# Fitting an antibody to an S4 domain protein

The surface this antibody covers combines a short, largely nonpolar helix, neighboring strands, and loops bearing arginines. It belongs to an RNA-binding S4 domain-containing protein from Actinomycetes.

Target sequence: MAVEEPSSVRVDSWVWAVRLFKSRSQATAACRAGHVRVNDERAKPSTPVKVGDRVVVRGGERERIVVVRRLLVKRVGAVVAAEALTDHSPPPPPVEVRAAVPQRERGAGRPTKRERRQLERLRGH

Starting antibody Fv: VH: QVQLVQSGAEVKKPGASVKVSCKGSGYNFDNHILHWVRQAPGQRLEWIGEIIQKSGNTKYNQKFKGRVTLTVDISASTAYMELSSLRSEDTAVYYCARSIIDVENDEYSYIWGQGTLVTVSS VL: DVVMTQSPLSLPVTPGEPASISCRSSQSLEFMGDFTALNWYLQKPGQSPQLLIYGGSIRASGVPDRFSGSGSGTDFTLKISRVEAEDVGVYYCMQTLVEPLTFGQGTKVEIK

Modelled complex:
Amino acid sequence: MAVEEPSSVRVDSWVWAVRLFKSRSQATAACRAGHVRVNDERAKPSTPVKVGDRVVVRGGERERIVVVRRLLVKRVGAVVAAEALTDHSPPPPPVEVRAAVPQRERGAGRPTKRERRQLERLRGH
Amino acid sequence: QVQLVQSGAEVKKPGASVKVSCKGSGYNFDNHILHWVRQAPGQRLEWIGEIIQKSGNTKYNQKFKGRVTLTVDISASTAYMELSSLRSEDTAVYYCARSIIDVENDEYSYIWGQGTLVTVSS
Amino acid sequence: DVVMTQSPLSLPVTPGEPASISCRSSQSLEFMGDFTALNWYLQKPGQSPQLLIYGGSIRASGVPDRFSGSGSGTDFTLKISRVEAEDVGVYYCMQTLVEPLTFGQGTKVEIK
């Protein structure tokens, strides 16, 4: 007899189980702070998630958007955690390009109004 | 022990539908993710979608949305992929595959069916 | 969709020699900084695909230790330290991070 997955799991437990948070208490705190959404609605720690639900985590280094593939009731290793979801998060911006090219086209970014005025004065505008 | 046995080869005309079966044996056919993948001759493997066998929840590659339906008959331990409005470019070998996880050892593996050739020709 | 690009697409080999296959993804496959969502499969002639490597570098059960995977981010490599006759077939990388799950073009390994 196969062990059946539960039909739902608390979101604070699930996001911890799949390693989106390092501890259960951090997951619970993030839910209370409004950093976790389930299917576009702000989640309480006890909000149930099911397979197919979209979970959004904000407030950290980057936004995480995941879709539930498996329901887990305990914390698992990285291999199992990665199988339990699909990642729809936006990719992080490429930061290293900015640091590696010292004198690329100076006007590419938009300077602030103050910076623009200073540049124009130096050039005789 | 664990096996996935697919239905036999099919020849279809353009515009028809095909329904490929995938029967599991040697294991409980319920809480695992079943994937469907195809391979046209000389082409790369292409993911069609997945179904959670117990719940019936599905995800589809948008390329096939509207033409593919994945279903499960738990009592028969059989999953089905139906592809409608067939075209010649749908000629391919269609595979089912299930992922199996080992929570204790933080591992997983896949079991693949033998493949089903679907030929679409006028 | 995440594009997976393999090179070479054809790899004639001499038995006993090493072989190396490259796979690149159009975006990072790192999950939470500690898992690489990349699998390698071998499809031997007339057979279904079989999993060789998952997590970028973890050998699946029963896979000989002459197979190894490495790489991170967007650049990945499968190596065969000494190719054997039974290693012929088409090798695919697949990303498992983002739907739809996508495969590389395949690399056909054959004895020359």

Numbering is sequential along each chain, and antibody residues are labeled heavy or light. All structures and effects on binding come from predicting and scoring complexes, not from measurement.

At the start, heavy CDR-H3 and light CDR-L1 share the target helix A78–E83. CDR-H2 meets target V51 and R69, while CDR-L3 lies along target T86 and D87. Each candidate is built on, and compared with, the best design so far, called the baseline.

## 1. Light V98Q

Light V98Q, in CDR-L3, is superior by the score. Valine only grazes target D87, whereas glutamine hydrogen-bonds to the D87 backbone and rests against target H88, with a shift in pose. A longer side chain ending in an amide plausibly suits this exposed main chain. The candidate becomes the baseline.

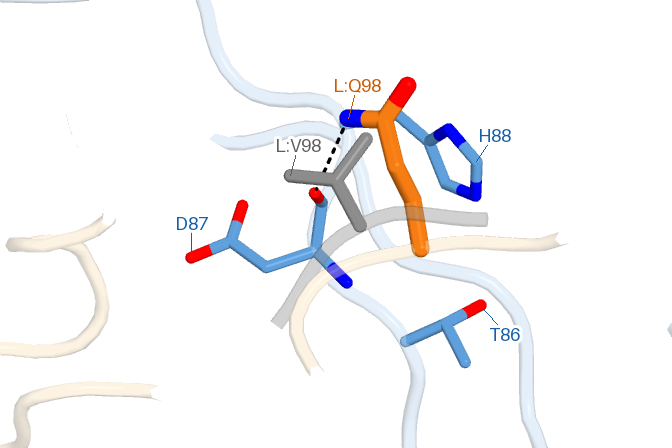
Light V98Q beside target T86, D87 and H88, with the old side chain gray, the new one orange and target residues blue. Throughout, dashed lines are the polar contacts of just the one model drawn; a bond that most other predictions lack is treated as absent in the text.

## 2. Heavy Y108S, light M32L and light F35Y

Combining heavy Y108S in CDR-H3 with light M32L and F35Y in CDR-L1 makes binding more likely, by the model. Light L32 keeps methionine's contact with target L20 and adds R19. Light Y35 covers target A78 as well as V79 and A82. Heavy S108 largely gives up the tyrosine's packing against target V79.

The pose shifts, and heavy I33 loses target R70 and E83. Broader CDR-L1 packing may outweigh these losses, but no single replacement can be credited. All three carry forward.

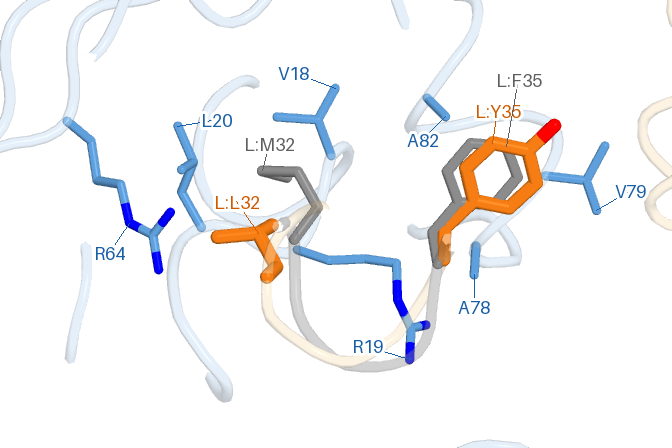
Light M32L and F35Y near target R19, L20, A78, V79 and A82, with the old binder laid onto the new pose.

## 3. Heavy E50H, light F31Y and light L32Y

With heavy E50H, light F31Y and light L32Y, the candidate is far inferior by the score. The model cannot place it reliably, so only the old contacts are available. Heavy E50, in CDR-H2, forms a salt bridge with target R69 that histidine cannot reproduce. Light F31 lies against target A81, A82, L85 and D87, and light L32 against target R19 and L20. Lost charge pairing or crowding by the tyrosines could be responsible. The baseline stays.

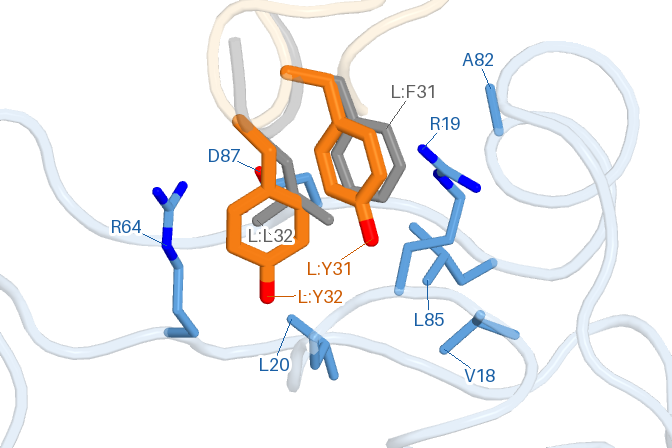
Light F31Y and L32Y laid onto the earlier pose, near target R19, L20, A82, L85 and D87.

## 4. Light L32V

By the model, light L32V alone is less likely to bind. Valine keeps target L20, reaches R64 and hydrogen-bonds through its backbone to D87, but loses target R19. Neighboring light F31 also loses target A81. A shorter side chain that branches near the backbone seems to fit this part of CDR-L1 less well, so leucine remains.

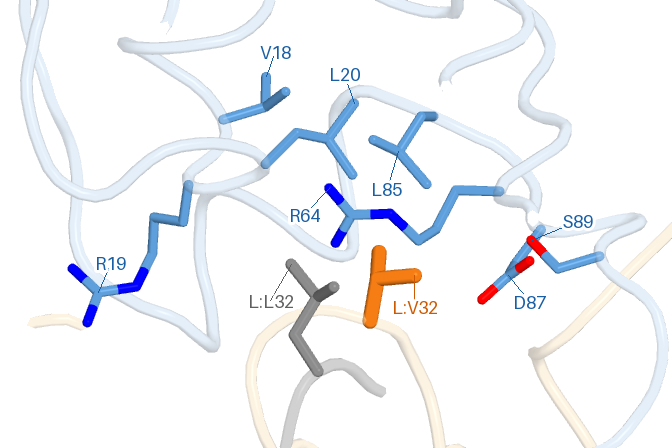
Light L32V among target R19, L20, R64 and D87.

## 5. Light Q27V, L32I and E99Y

The light chain replacements Q27V, L32I and E99Y are together inferior by the score. Light position 27, in CDR-L1, has no stable contact either way. Light I32 retains target R19 and L20 and adds L85. In CDR-L3, light Y99 keeps target T86, leaves H88 and hydrogen-bonds to R69. Heavy I33, N57 and I101 gain contacts with target R70, V51 and V80, respectively.

Added contacts therefore need not improve a design. Light F31 again loses target A81, hinting that β-branching next door is unfavorable, though isoleucine is not tested alone. None of these is kept.

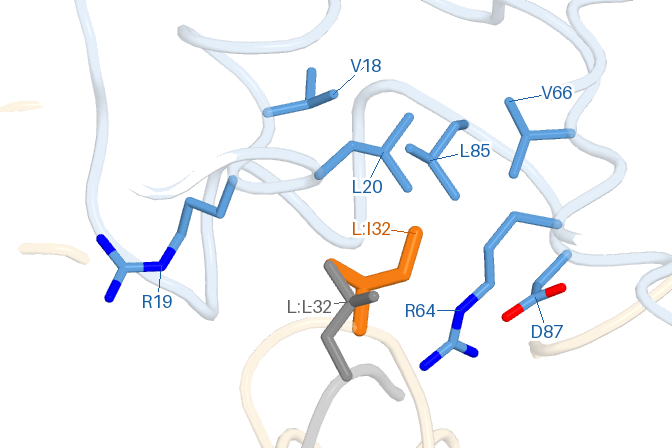
Light L32I beside target R19, L20 and L85.

## 6. Light E99Q

Light E99Q is level with the baseline by the score. Glutamine preserves glutamate's packing against target T86 but not H88. Neither the negative charge nor that H88 contact appears essential, and the baseline is unchanged.

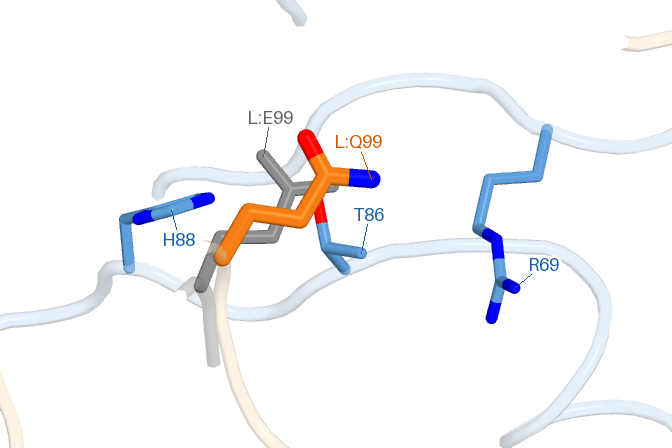
Light E99Q with target R69, T86 and H88.

## 7. Heavy N31K, heavy I101V and light E30A

Heavy N31K, heavy I101V and light E30A leave binding about as likely, by the model. In CDR-H1, heavy K31 keeps a backbone hydrogen bond to target R70 but drops asparagine's bonds to target V3 and E5. In CDR-H3, heavy V101 meets target R70 and E83 as isoleucine does. Light position 30 has no lasting contact in either form.

In the shifted pose, heavy I33 gains target R70, while light D34 loses its salt bridge to target R19. These effects may be small or may cancel. The candidate is set aside.

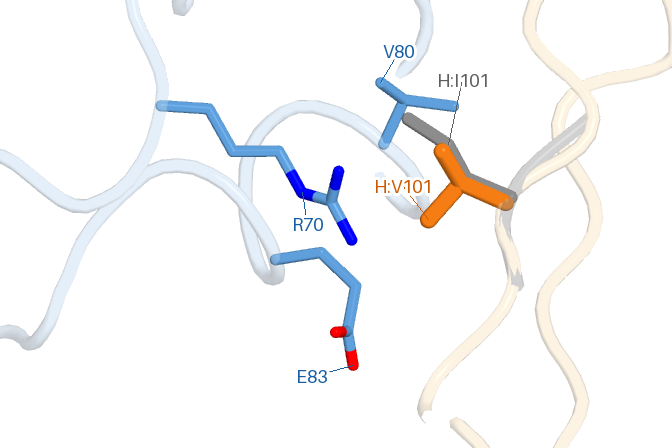
Heavy I101V near target R70, V80 and E83, with the old binder laid onto the new pose.

## 8. Heavy N57V

By the score, heavy N57V in CDR-H2 is superior. Both side chains sit against target V51, but valine offers it a wholly nonpolar partner, probably avoiding the cost of partly burying an amide. Heavy I33 also regains target R70. This candidate is the new baseline.

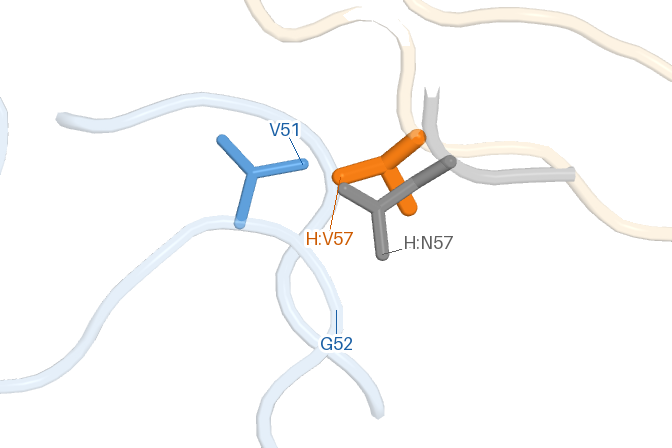
Heavy N57V beside target V51 and G52.

## 9. Heavy V103K, D106V and S108I

The CDR-H3 replacements heavy V103K, D106V and S108I make the antibody far less likely to bind, by the model. Heavy D106 hydrogen-bonds to the backbone of target A78, V79 and V80, at the start of the helix, where free NH groups welcome a carboxylate. Valine cannot cap a helix this way and merely brushes V80. Heavy K103 loses its predecessor's packing against target V80, although heavy I108 settles against V79 and E83.

The pose moves, separating heavy I33 from target R70 and breaking the bond from light Q98 to target D87. The lost cap is a plausible cause, though not an isolated one. The baseline stands.

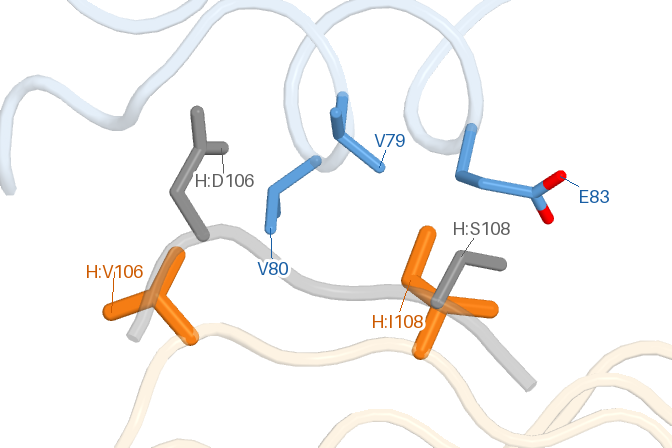
Heavy D106V and S108I near target V79, V80 and E83, with the old binder laid onto the new pose.

## 10. Heavy N31K

On its own, heavy N31K is comparable by the score. In this baseline the asparagine only skims target E5 and R70. Lysine hydrogen-bonds to R70 through its backbone, which requires no particular side chain and may explain the tolerance. Asparagine stays.

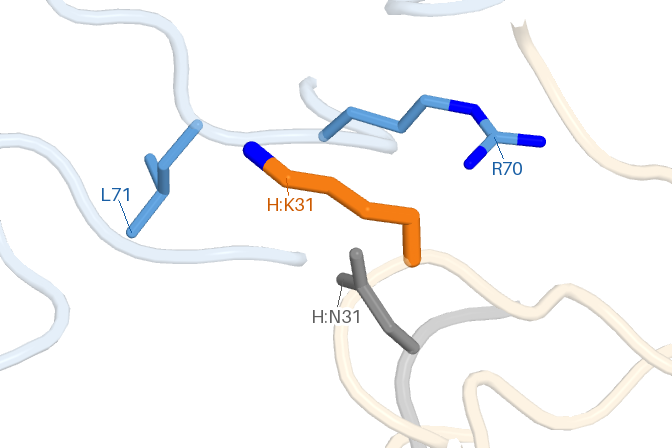
Heavy N31K near target R70 and L71, with the old binder laid onto the new pose.

## 11. Heavy D30K

The model finds heavy D30K, in CDR-H1, about as likely to bind. Neither side chain engages the target steadily, which probably explains why reversing the charge matters so little. It is not adopted.

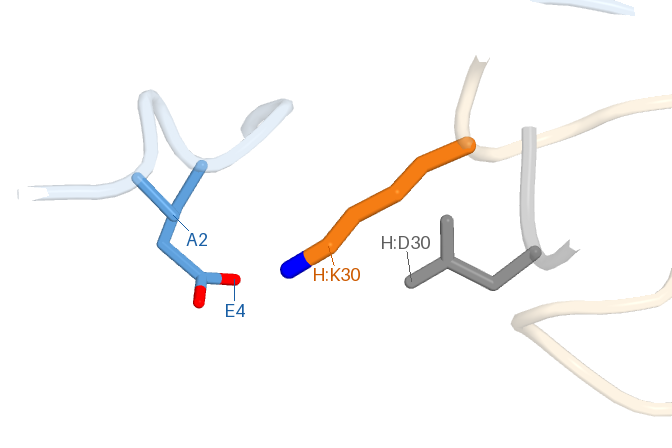
Heavy D30K with target A2 and E4, the old binder laid onto the new pose.

## 12. Heavy V103I

Heavy V103I roughly ties with the baseline by the score. Both residues lean on target V80, and the extra carbon apparently adds little to that hydrophobic contact. Valine is retained.

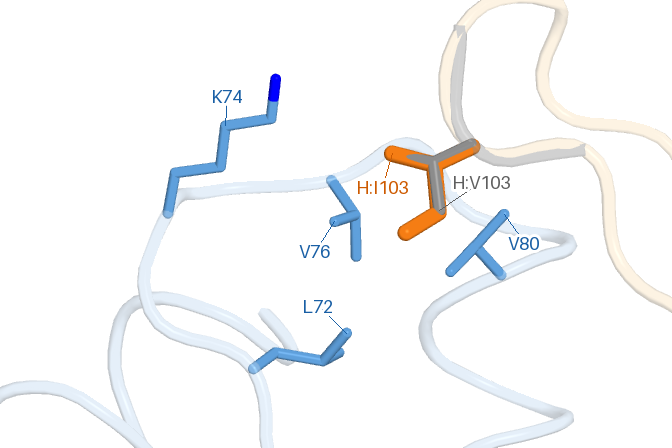
Heavy V103I near target V76 and V80, with the old binder laid onto the new pose.

## 13. Heavy D30K, heavy I101Q and light L97H

Together, heavy D30K, heavy I101Q and light L97H are far inferior by the score, and no trustworthy pose emerges. In the baseline, heavy I101 packs against target R70, V80 and E83. Light L97, in CDR-L3, lies against target D87, and their backbones share a hydrogen bond. Since heavy D30K is neutral alone, suspicion falls on putting polar groups at these two packing positions, whose effects cannot be separated here. Nothing carries forward.

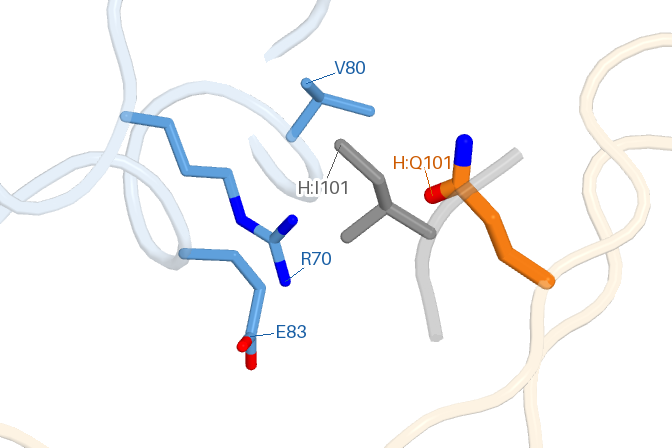
Heavy I101Q laid onto the earlier pose, with target R70, V80 and E83.

## 14. Heavy Y110H

With heavy Y110H in CDR-H3, binding is far less likely, by the model. The tyrosine has no consistent target contact, yet the histidine variant cannot be placed with confidence. The contacts do not explain this; perhaps the ring supports the loop's shape or the pairing of the chains. Tyrosine stays.

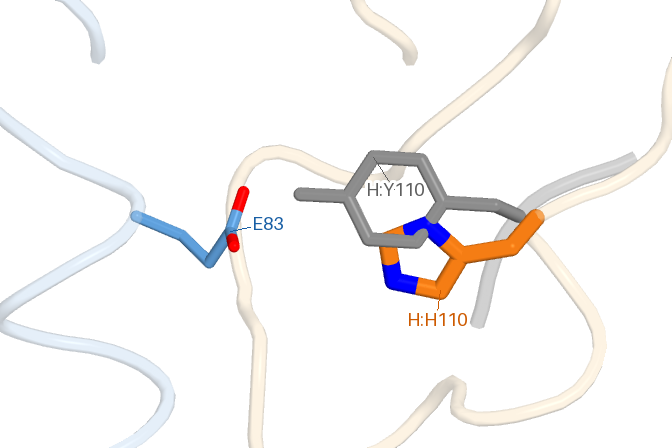
Heavy Y110H laid onto the earlier pose, with target E83.

## 15. Heavy E50Q, heavy K54E and light Q98Y

The candidate carrying heavy E50Q, heavy K54E and light Q98Y is far inferior by the score. In CDR-H2, neutral heavy Q50 loses the salt bridge and scarcely reaches target R69. Heavy K54 lightly touches target E4 and E5, whereas glutamate puts a like charge near E5. Light Y98 packs against target D87 but forfeits glutamine's backbone bond and H88 contact, and light F31 loses target D87. Each replacement plausibly costs something, and none is kept.

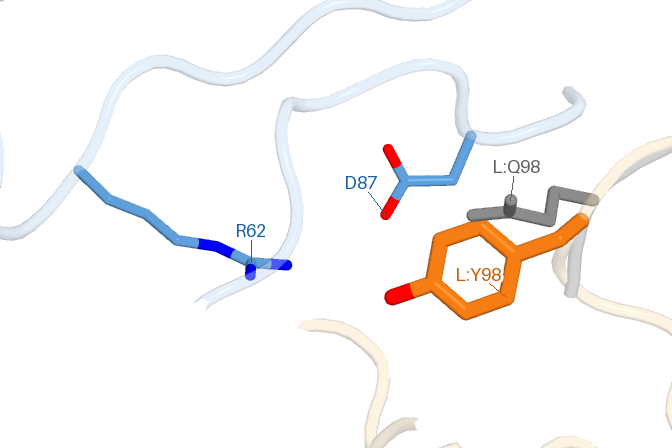
Light Q98Y near target R62 and D87, with the old binder laid onto the new pose.

## The resulting design

Candidate 8 is the best overall, far superior to the start by the score and with a confidently predicted interface. It carries heavy N57V and Y108S with light M32L, F35Y and V98Q.

Final sequence: VH: QVQLVQSGAEVKKPGASVKVSCKGSGYNFDNHILHWVRQAPGQRLEWIGEIIQKSGVTKYNQKFKGRVTLTVDISASTAYMELSSLRSEDTAVYYCARSIIDVENDESSYIWGQGTLVTVSS VL: DVVMTQSPLSLPVTPGEPASISCRSSQSLEFLGDYTALNWYLQKPGQSPQLLIYGGSIRASGVPDRFSGSGSGTDFTLKISRVEAEDVGVYYCMQTLQEPLTFGQGTKVEIK

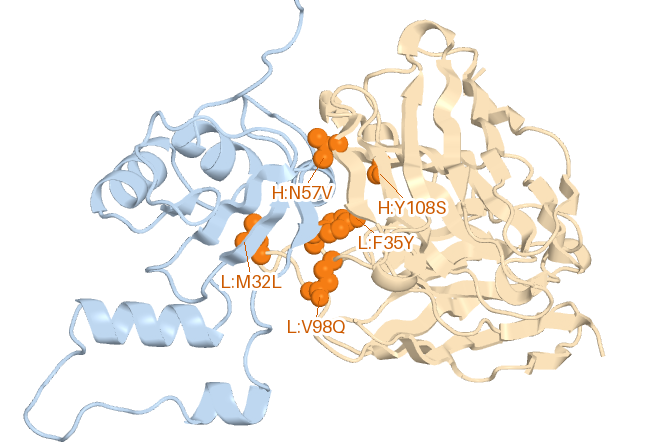
The final complex, with the target pale blue, the binder pale orange and side chains that differ from the start as orange spheres.

## What this target wants from a binder

The predictions favor nonpolar and aromatic packing around the target helix, supplied by heavy I101, valine or isoleucine at heavy 103, and light F31, Y35 and Y54. They also favor leucine at light 32 against target R19 and L20, valine at heavy 57 against target V51, and glutamine at light 98 to bond with the backbone of target D87, alongside light L97.

The favored designs keep two acids: heavy D106 to cap the helix and heavy E50 to pair with target R69. The evidence for both comes from combined replacements, as does the caution against polar residues at heavy 101 and light 97 or an acid at heavy 54.

Single replacements argue against valine at light 32 and histidine in place of heavy Y110, even though that tyrosine makes no steady contact. Heavy 30, heavy 31 and light 99 tolerate the charge changes tried singly, with no predicted gain in binding.